# Interface edits in a nanobody against TsaE

The target was the tRNA threonylcarbamoyladenosine biosynthesis protein TsaE from the Bacteroidota/Chlorobiota group.

Target sequence: MSELLQSTSEQQTREAARSMASSLQRGDVVALYGELGAGKTQFVKGLCDGFRVRDAVTSPTFVILNRYSGVDGRNKEIFLFHFDLYRVQSAEEIYDLGYEEFLFGNGICVVEWAERLGTLLPSRRYDVKIAFGEGADERRISIDRVE

Starting nanobody, numbered sequentially along the chain and used as the first template: QVQLQESGGGLVAAGGSLRLSCAASGNLDIFLVAGWYRQAPGKERELVASILISGRTKYADSVKGRFTISRDNAKNTVYLAMASLKPEDTAVYYCAANKRIYLYQLRGPGGRADYWGQGTQVTVSS

In silico complex, binder last:
């Protein structure tokens, strides 16, 4: 299933992600792609809104993995694992992170700079690509369910 | 508020064994990383061992094969089993925990953690 969206603001990008969150279940992986400044962290904030996460959602320079606590549509606790792999440089660092236990666990994983994982990404996932549009605040967002 | 409290330190002869425990007053599974650091007199605090919530472990080269870190989230406790102790293992041992995984935890020993215990003395006599 593919979905193509236009966004003209950070708020619209965040709302698109909030809407997507209703389709996510425990064990789902969301791979985020896009250039620096395209809006990946705003998309993460929107996903967290959808799960009513109250933690501050940020991507500080040296943080690789955050866990956020939210609730699903049945008011049951659900965890989101937010990876930011921008500064990760080797397969050894990815393995040392213990990424498998998160990506194949019972939380929802959201991975910024997912291309750093390459073939390590699960075959069943969502691919979200955020590209700049024609206007300064415009973005094109594609959401594809893989497998 | 989460607090970390170490126990199990003491005096032991070289070649002996000790088991350190670190009890968390809150829910331990909110921490993605837990670990043990040590500081000998006149030296900087150094990482001894760390364990991720997933169970993946790392060890300082000086303790590999002799020390084992483990965690029991149901008991809110992190353990350090120390065997084949040497006089150079003498130090104050600190329990530590992080809510996040930081890049420096992948690339080398860091002396920083979000939460620290008070420390427990381990003294290994020759």
């Amino acid at each position: 299933m593919s979905e193509l969206l236009q966004s003209t603001s950070e708020q619209q990008t965040r709302e698109a992600a909030r809407s997507m969150a209703s389709s996510l279940q425990r064990g789902d992986v969301v791979a985020l792609y896009g250039e620096l400044g395209a809006g990946k962290t705003q998309f993460v904030k929107g996903l967290c809104d959808g799960f009513r996460v109250r933690d501050a959602v940020t991507s500080p320079t040296f943080v690789i993995l955050n866990r956020y606590s939210g609730v699903d549509g049945r008011n049951k606790e659900i965890f989101l694992f937010h990876f930011d792999l921008y500064r990760v440089q080797s397969a050894e660092e990815i393995y040392d992170l213990g990424y498998e236990e998160f990506l194949f666990g019972n939380g929802i994983c959201v991975v910024e700079w997912a291309e750093r994982l390459g073939t390590l990404l699960p075959s069943r996932r969502y691919d979200v690509k955020i590209a700049f549009g024609e206007g300064a605040d415009e973005r094109r967002i594609s959401i594809d369910r893989v497998e | 508020q989460v607090q970390l409290q170490e126990s199990g330190g003491g005096l032991v002869a070289a070649g002996g064994s000790l088991r350190l425990s670190c009890a968390a007053s809150g829910n331990l599974d909110i921490f993605l990383v837990a670990g043990w650091y040590r500081q000998a007199p006149g030296k900087e605090r150094e990482l001894v061992a760390s364990i991720l919530i997933s169970g993946r472990t790392k060890y300082a080269d000086s303790v590999k094969g002799r020390f084992t870190i483990s965690r029991d989230n149901a008991k809110n406790t992190v353990y350090l089993a120390m065997a084949s102790l040497k006089p150079e293992d003498t130090a104050v041992y600190y329990c530590a925990a992080n809510k996040r995984i930081y890049l420096y935890q992948l690339r080398g020993p860091g002396g920083r953690a979000d939460y620290w215990g008070q420390g427990t003395q381990v003294t290994v006599s020759s």

Every structure and every effect on binding described here was computed, not measured.

## CDR3 beside target residues F62 to N66

Round 1 carried Y102→K/L103→I, both in the binder's CDR3, and scored level with the template, which was kept. Y102 had lain against the target's V63, and K102 still did. L103 had paired backbone to backbone with F62 while its side chain touched F62, I64 and R87; I103 kept the pairing but exchanged R87 for V88. The similar size and greasiness of leucine and isoleucine probably helped to preserve this contact.

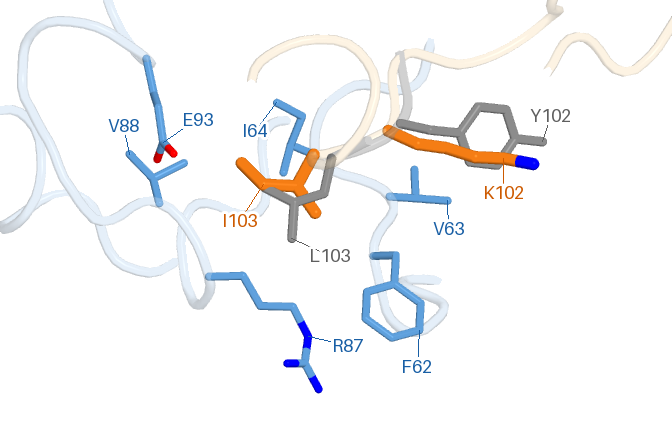
Close-up of Y102→K/L103→I, with the old side chains gray, the new ones orange and target residues including F62, V63, I64 and V88 blue. Throughout, dashed lines are the polar contacts of just the one model drawn; the text counts only contacts that most of the models share.

Round 2 combined I30→V in CDR1 with R100→I in CDR3, and scored below the template, which stayed in place. Residue 30 made only marginal contact with the target's R67 before and after. R100 had rested on V63 and N66 and hydrogen-bonded to N66; I100 kept the packing but lost the bond. Isoleucine has no polar group to offer N66, which may have contributed, although I30→V was not tested separately.

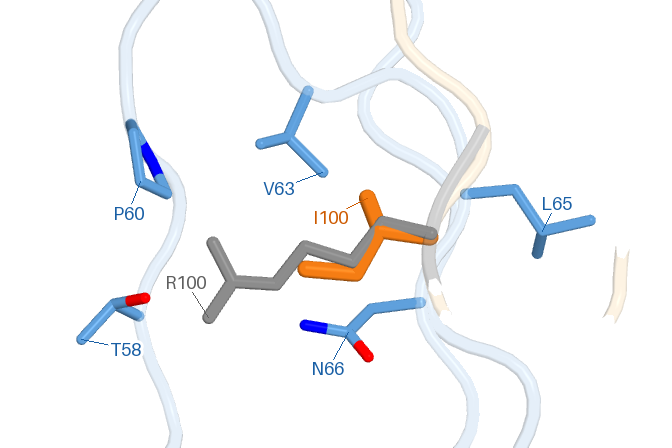
Close-up of R100→I, with target residues including V63, L65 and N66.

## CDR3 at the E93 helix, CDR1 at the strand

Round 3 brought L106→K/R107→A, neighbors in CDR3, and predicted affinity fell far below the template's. The edits were dropped. L106 had nestled among I64, E93, D96 and L97 of the target, while R107 formed a salt bridge with E93 and a side-chain hydrogen bond to the backbone of R87. The variant's placement was too uncertain for its new contacts to be read. Alanine cannot form the salt bridge, a likely part of the loss, but the two edits cannot be separated.

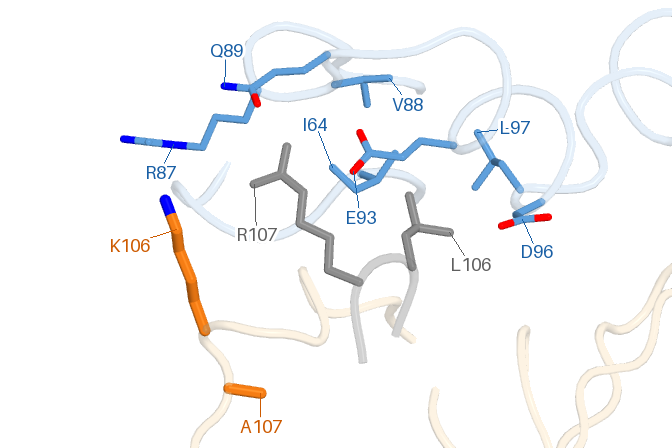
Close-up of L106→K/R107→A, with the variant laid onto the earlier design's pose and target residues including I64, R87, E93, D96 and L97.

Round 4 paired L32→K in CDR1 with R100→Q in CDR3, and it too scored far below the template, which was retained. L32 had covered L65, N66 and R67 on the target strand; R100 had contacted V63 and N66. Again the variant had no reliable placement. A lysine at position 32 would bring positive charge near the target's R67, a plausible source of repulsion, but R100→Q may have mattered as well.

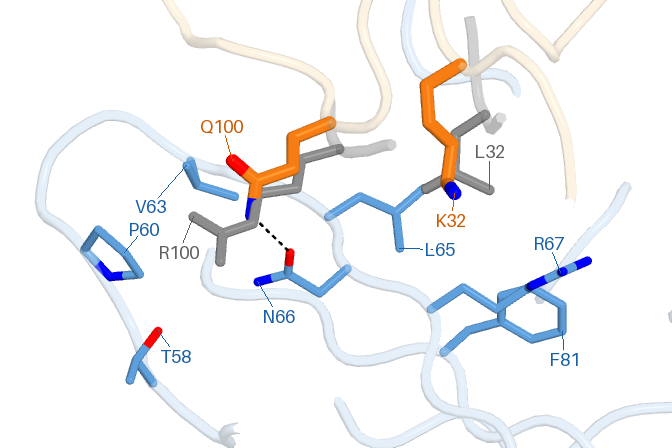
Close-up of L32→K/R100→Q, with target residues including V63, L65, N66 and R67.

Round 5 joined L52→F in CDR2 to L106→Q in CDR3. The pair scored below the template and was not carried forward. Residue 52 was peripheral in both designs, and F52 kept only a marginal contact with D96. The larger change was at position 106, where glutamine held no lasting contact with the target. R107 also lost its packing against E93, though I30 gained a backbone hydrogen bond to R67. Replacing a greasy side chain with a polar one probably weakened the contact with I64 and L97.

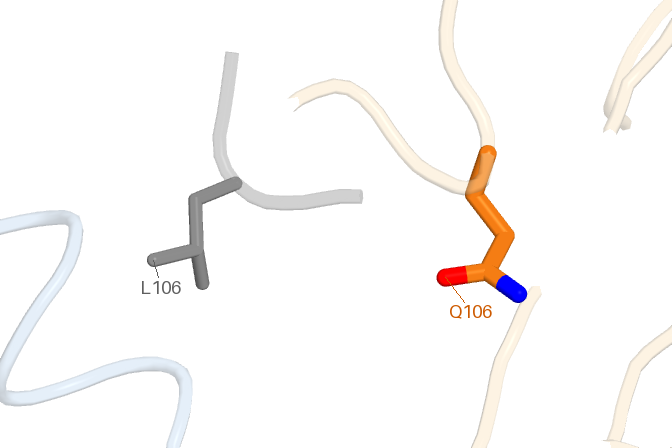
Close-up of L106→Q, with the old binder laid onto the new pose and no target residue close enough to be drawn.

## From the strand to the helix end at E101

Round 6 held R100→K/L103→I, both in CDR3, and finished about even with the template, which did not change. K100 still lay against V63 and N66 but lacked the arginine's hydrogen bond to N66. I103 kept its backbone pairing with F62 and again touched V88 instead of R87. Lysine retains arginine's positive charge and much of its reach, which may be why the exchange cost little.

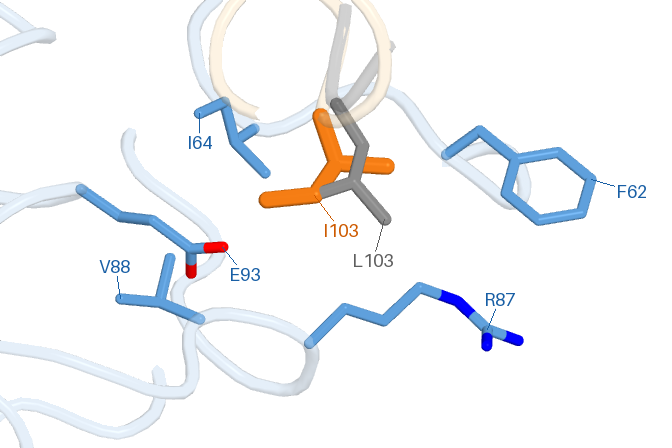
Close-up of L103→I, with target residues including F62, I64, R87 and V88.

Round 7 set L32→I in CDR1 beside S54→N in CDR2, and predicted affinity fell, leaving the template as it was. I32 touched only L65, where L32 had also reached N66 and R67. N54 kept S54's contact with E101, added F102 and formed a hydrogen bond to E101. D29 lost its backbone hydrogen bond to R67, and L106 its contact with D96. The thinner CDR1 contact may have outweighed the gains in CDR2, but the pair does not show which edit was responsible.

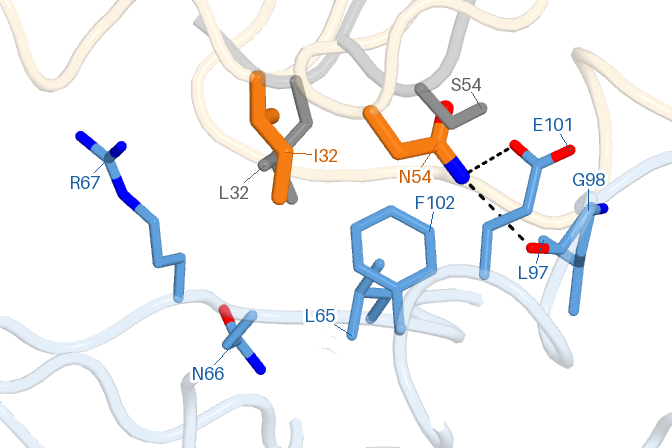
Close-up of L32→I/S54→N, with target residues including L65, N66, R67, E101 and F102.

Round 8 took S54→T in CDR2 with P109→E in CDR3. It scored above the template, and both edits were carried forward. S54 had packed on E101 alone; T54 reached F102 as well. Threonine's extra methyl group could favor that greasy neighbor. Residue 109 had no lasting target contact before or after, so any contribution from it is unexplained.

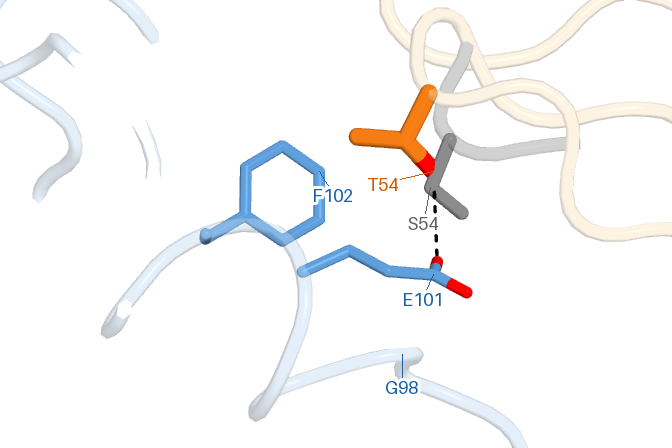
Close-up of S54→T, with target residues G98, E101 and F102.

## CDR1 and CDR3 over V63 to R67

Round 9 placed L32→I in CDR1 alongside Y102→T in CDR3, on the template that now held T54 and E109. It scored below that template and was set aside. I32 touched L65, N66 and R67, one residue more than L32 did in this template, so lost contact at that position does not explain the result. Y102 had rested on V63, whereas T102 made only fleeting contact with F62, V63 and I64. The smaller, non-aromatic side chain offers less surface, a possible reason for the fall.

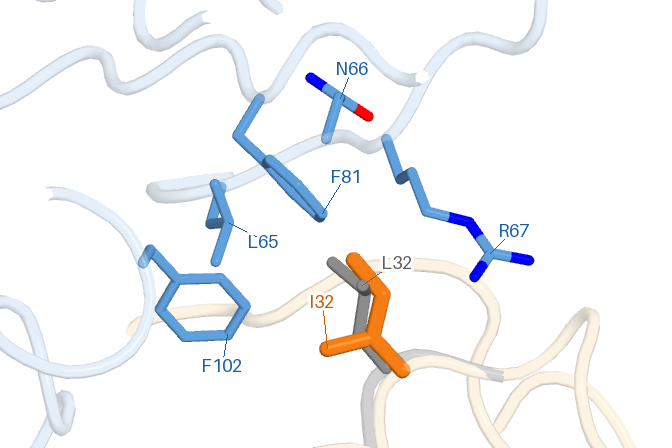
Close-up of L32→I, with target residues including L65, N66, R67 and F102.

Round 10 introduced A34→V in CDR1 and R100→K in CDR3, and predicted affinity rose. Both edits joined the template. Residue 34 did not touch the target in either design. K100 kept its packing on V63 and N66 while losing the hydrogen bond to N66, so the listed contacts do not account for the gain. They suggest only that this bond was dispensable when a long, positively charged side chain remained.

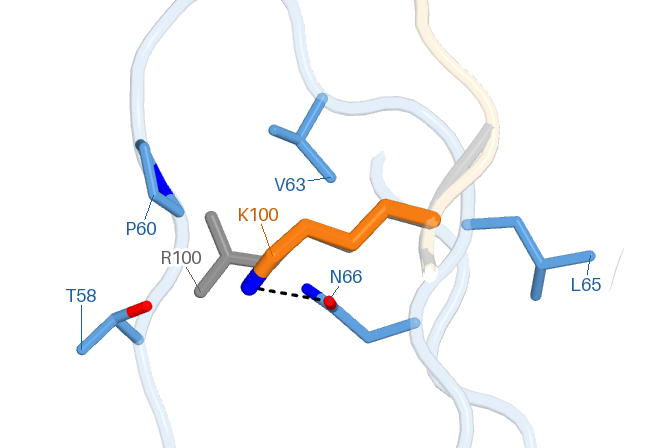
Close-up of R100→K, with target residues including V63, L65 and N66.

## The L106 and R107 corner

Round 11 put Y102→K together with L106→Q in CDR3 and landed far below the template, which was kept. K102 still lay on V63. Q106 stayed against I64 and L97 and gained a side-chain hydrogen bond to the backbone of D96, but lost E93. R107 gave up both its packing on E93 and its hydrogen bond to the backbone of R87. The new polar bond evidently did not compensate in the prediction, perhaps because glutamine suits the greasy I64 and L97 less well than leucine.

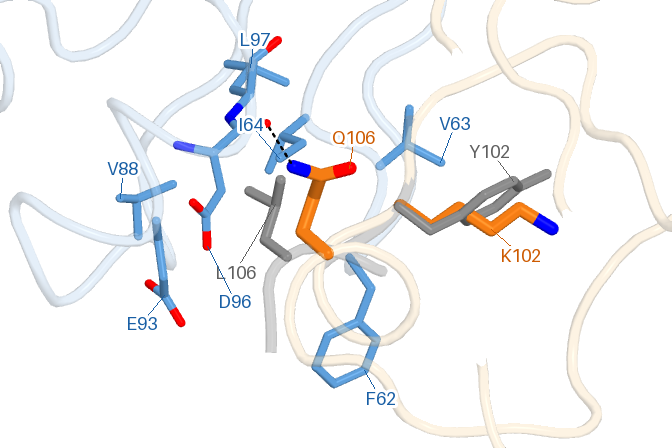
Close-up of Y102→K/L106→Q, with target residues including V63, I64, E93, D96 and L97.

Round 12 had L106→D/R107→Q, and predicted affinity dropped steeply; neither edit was kept. Both new side chains lacked lasting contact with the target, so the leucine's packing and the arginine's salt bridge with E93 were gone. In CDR2, K58 also lost its salt bridge with D96. Placing a negative charge near the acidic E93 and D96 while removing a positive one probably produced repulsion.

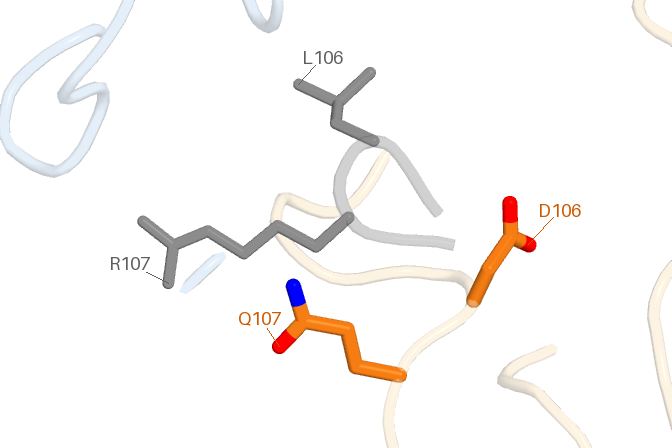
Close-up of L106→D/R107→Q, with the old binder laid onto the new pose and no target residue close enough to be drawn.

Round 13 coupled I53→L in CDR2 with L106→P in CDR3. It scored far below the template, which remained unchanged. I53 had packed on F102, and L106 on I64, E93, D96 and L97. No trustworthy placement emerged for the variant. Proline is greasy but smaller than leucine and stiffens the backbone, which may have disturbed the loop; the effect of I53→L remains unknown.

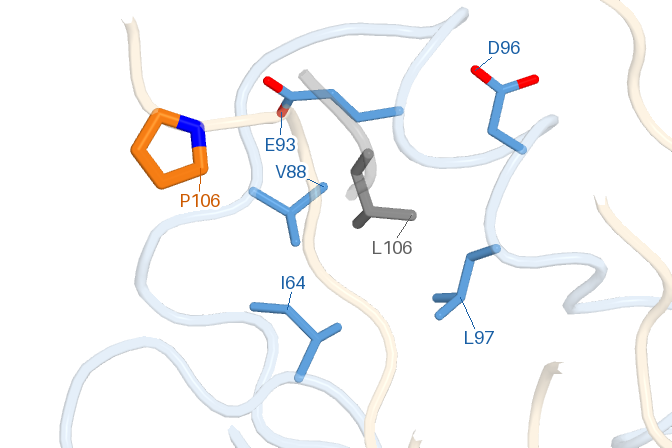
Close-up of L106→P, with the variant laid onto the earlier design's pose and target residues including I64, E93, D96 and L97.

## CDR2 near L97 and the rest of CDR3

Round 14 united L52→K in CDR2 with I101→F in CDR3, and the result was far below the template, which stood. K52 gained a side-chain hydrogen bond to the backbone of D96 and packed on L97, where L52 had made only marginal contacts. F101 kept I101's backbone pairing with I64 and L65 and its packing on L65 and L97. These contacts do not explain so large a fall. Crowding by the bulkier phenylalanine is possible, but unproven.

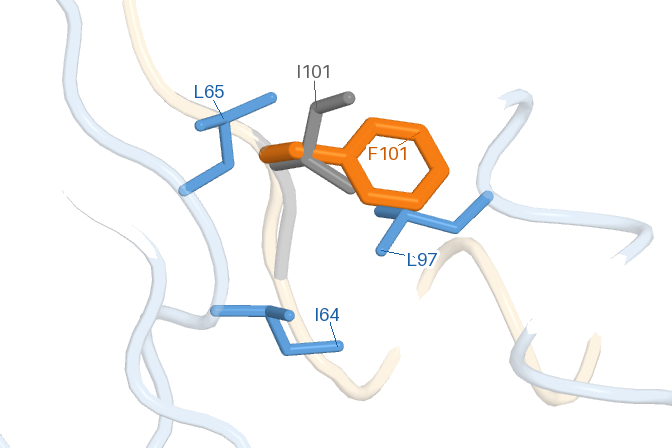
Close-up of I101→F, with target residues I64, L65 and L97.

Round 15 changed N98→D/Q105→N in CDR3 and scored above the template, so both edits were adopted. Neither position had lasting target contact before or after. Elsewhere, L32 lost its contact with N66, and R107 its hydrogen bond to the backbone of R87. The contacts therefore leave the improvement unexplained.

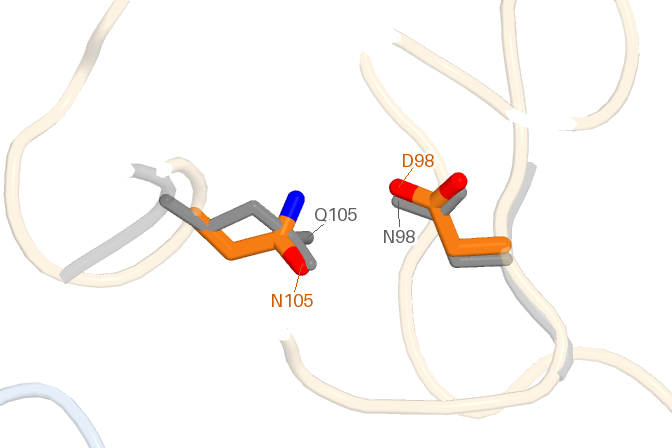
Close-up of N98→D/Q105→N, with no target residue close enough to be drawn.

The round 15 design was the overall best, with a predicted affinity far above that of the starting nanobody. It carried A34→V, S54→T, N98→D, R100→K, Q105→N and P109→E.

Final nanobody: QVQLQESGGGLVAAGGSLRLSCAASGNLDIFLVVGWYRQAPGKERELVASILITGRTKYADSVKGRFTISRDNAKNTVYLAMASLKPEDTAVYYCAADKKIYLYNLRGEGGRADYWGQGTQVTVSS

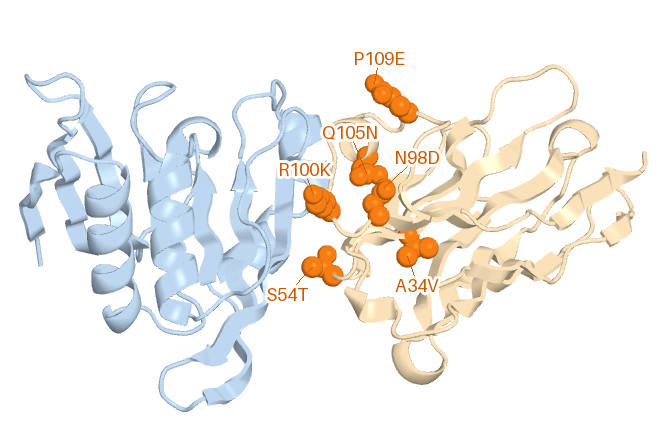
The whole final complex, with the target pale blue, the binder pale orange and side chains that differ from the start shown as orange spheres.

## What this target wants from a binder

The predictions most consistently favored leucine at position 106, against the target's I64, E93, D96 and L97. Lysine, glutamine, aspartate and proline all accompanied losses there, though always with a second edit. Beside it, R107 suits the acidic E93; alanine and glutamine fared badly, but only when L106 had changed too.

Along the target strand, leucine at position 32 was favored over isoleucine and lysine, again with partner edits clouding the cause. Position 100 favored a long, positively charged side chain near V63 and N66: lysine held level or accompanied a gain, while isoleucine and glutamine accompanied losses. At position 103, leucine and isoleucine appeared interchangeable. Tyrosine at 102 is a reasonable default against V63, although lysine was tolerated in one pairing.

In CDR2, threonine at 54 looked suitable beside E101 and F102, while asparagine's extra hydrogen bond brought no overall gain. R56 and K58, never edited, offered positive charge to E100, E101 and D96 in the final model. The predictions thus favor keeping greasy contacts at I64 and L97 and positive charge near the acidic helices. They advise against trading either for an isolated polar bond. The gains that came with edits away from the interface remain real in the predictions but unexplained by contacts.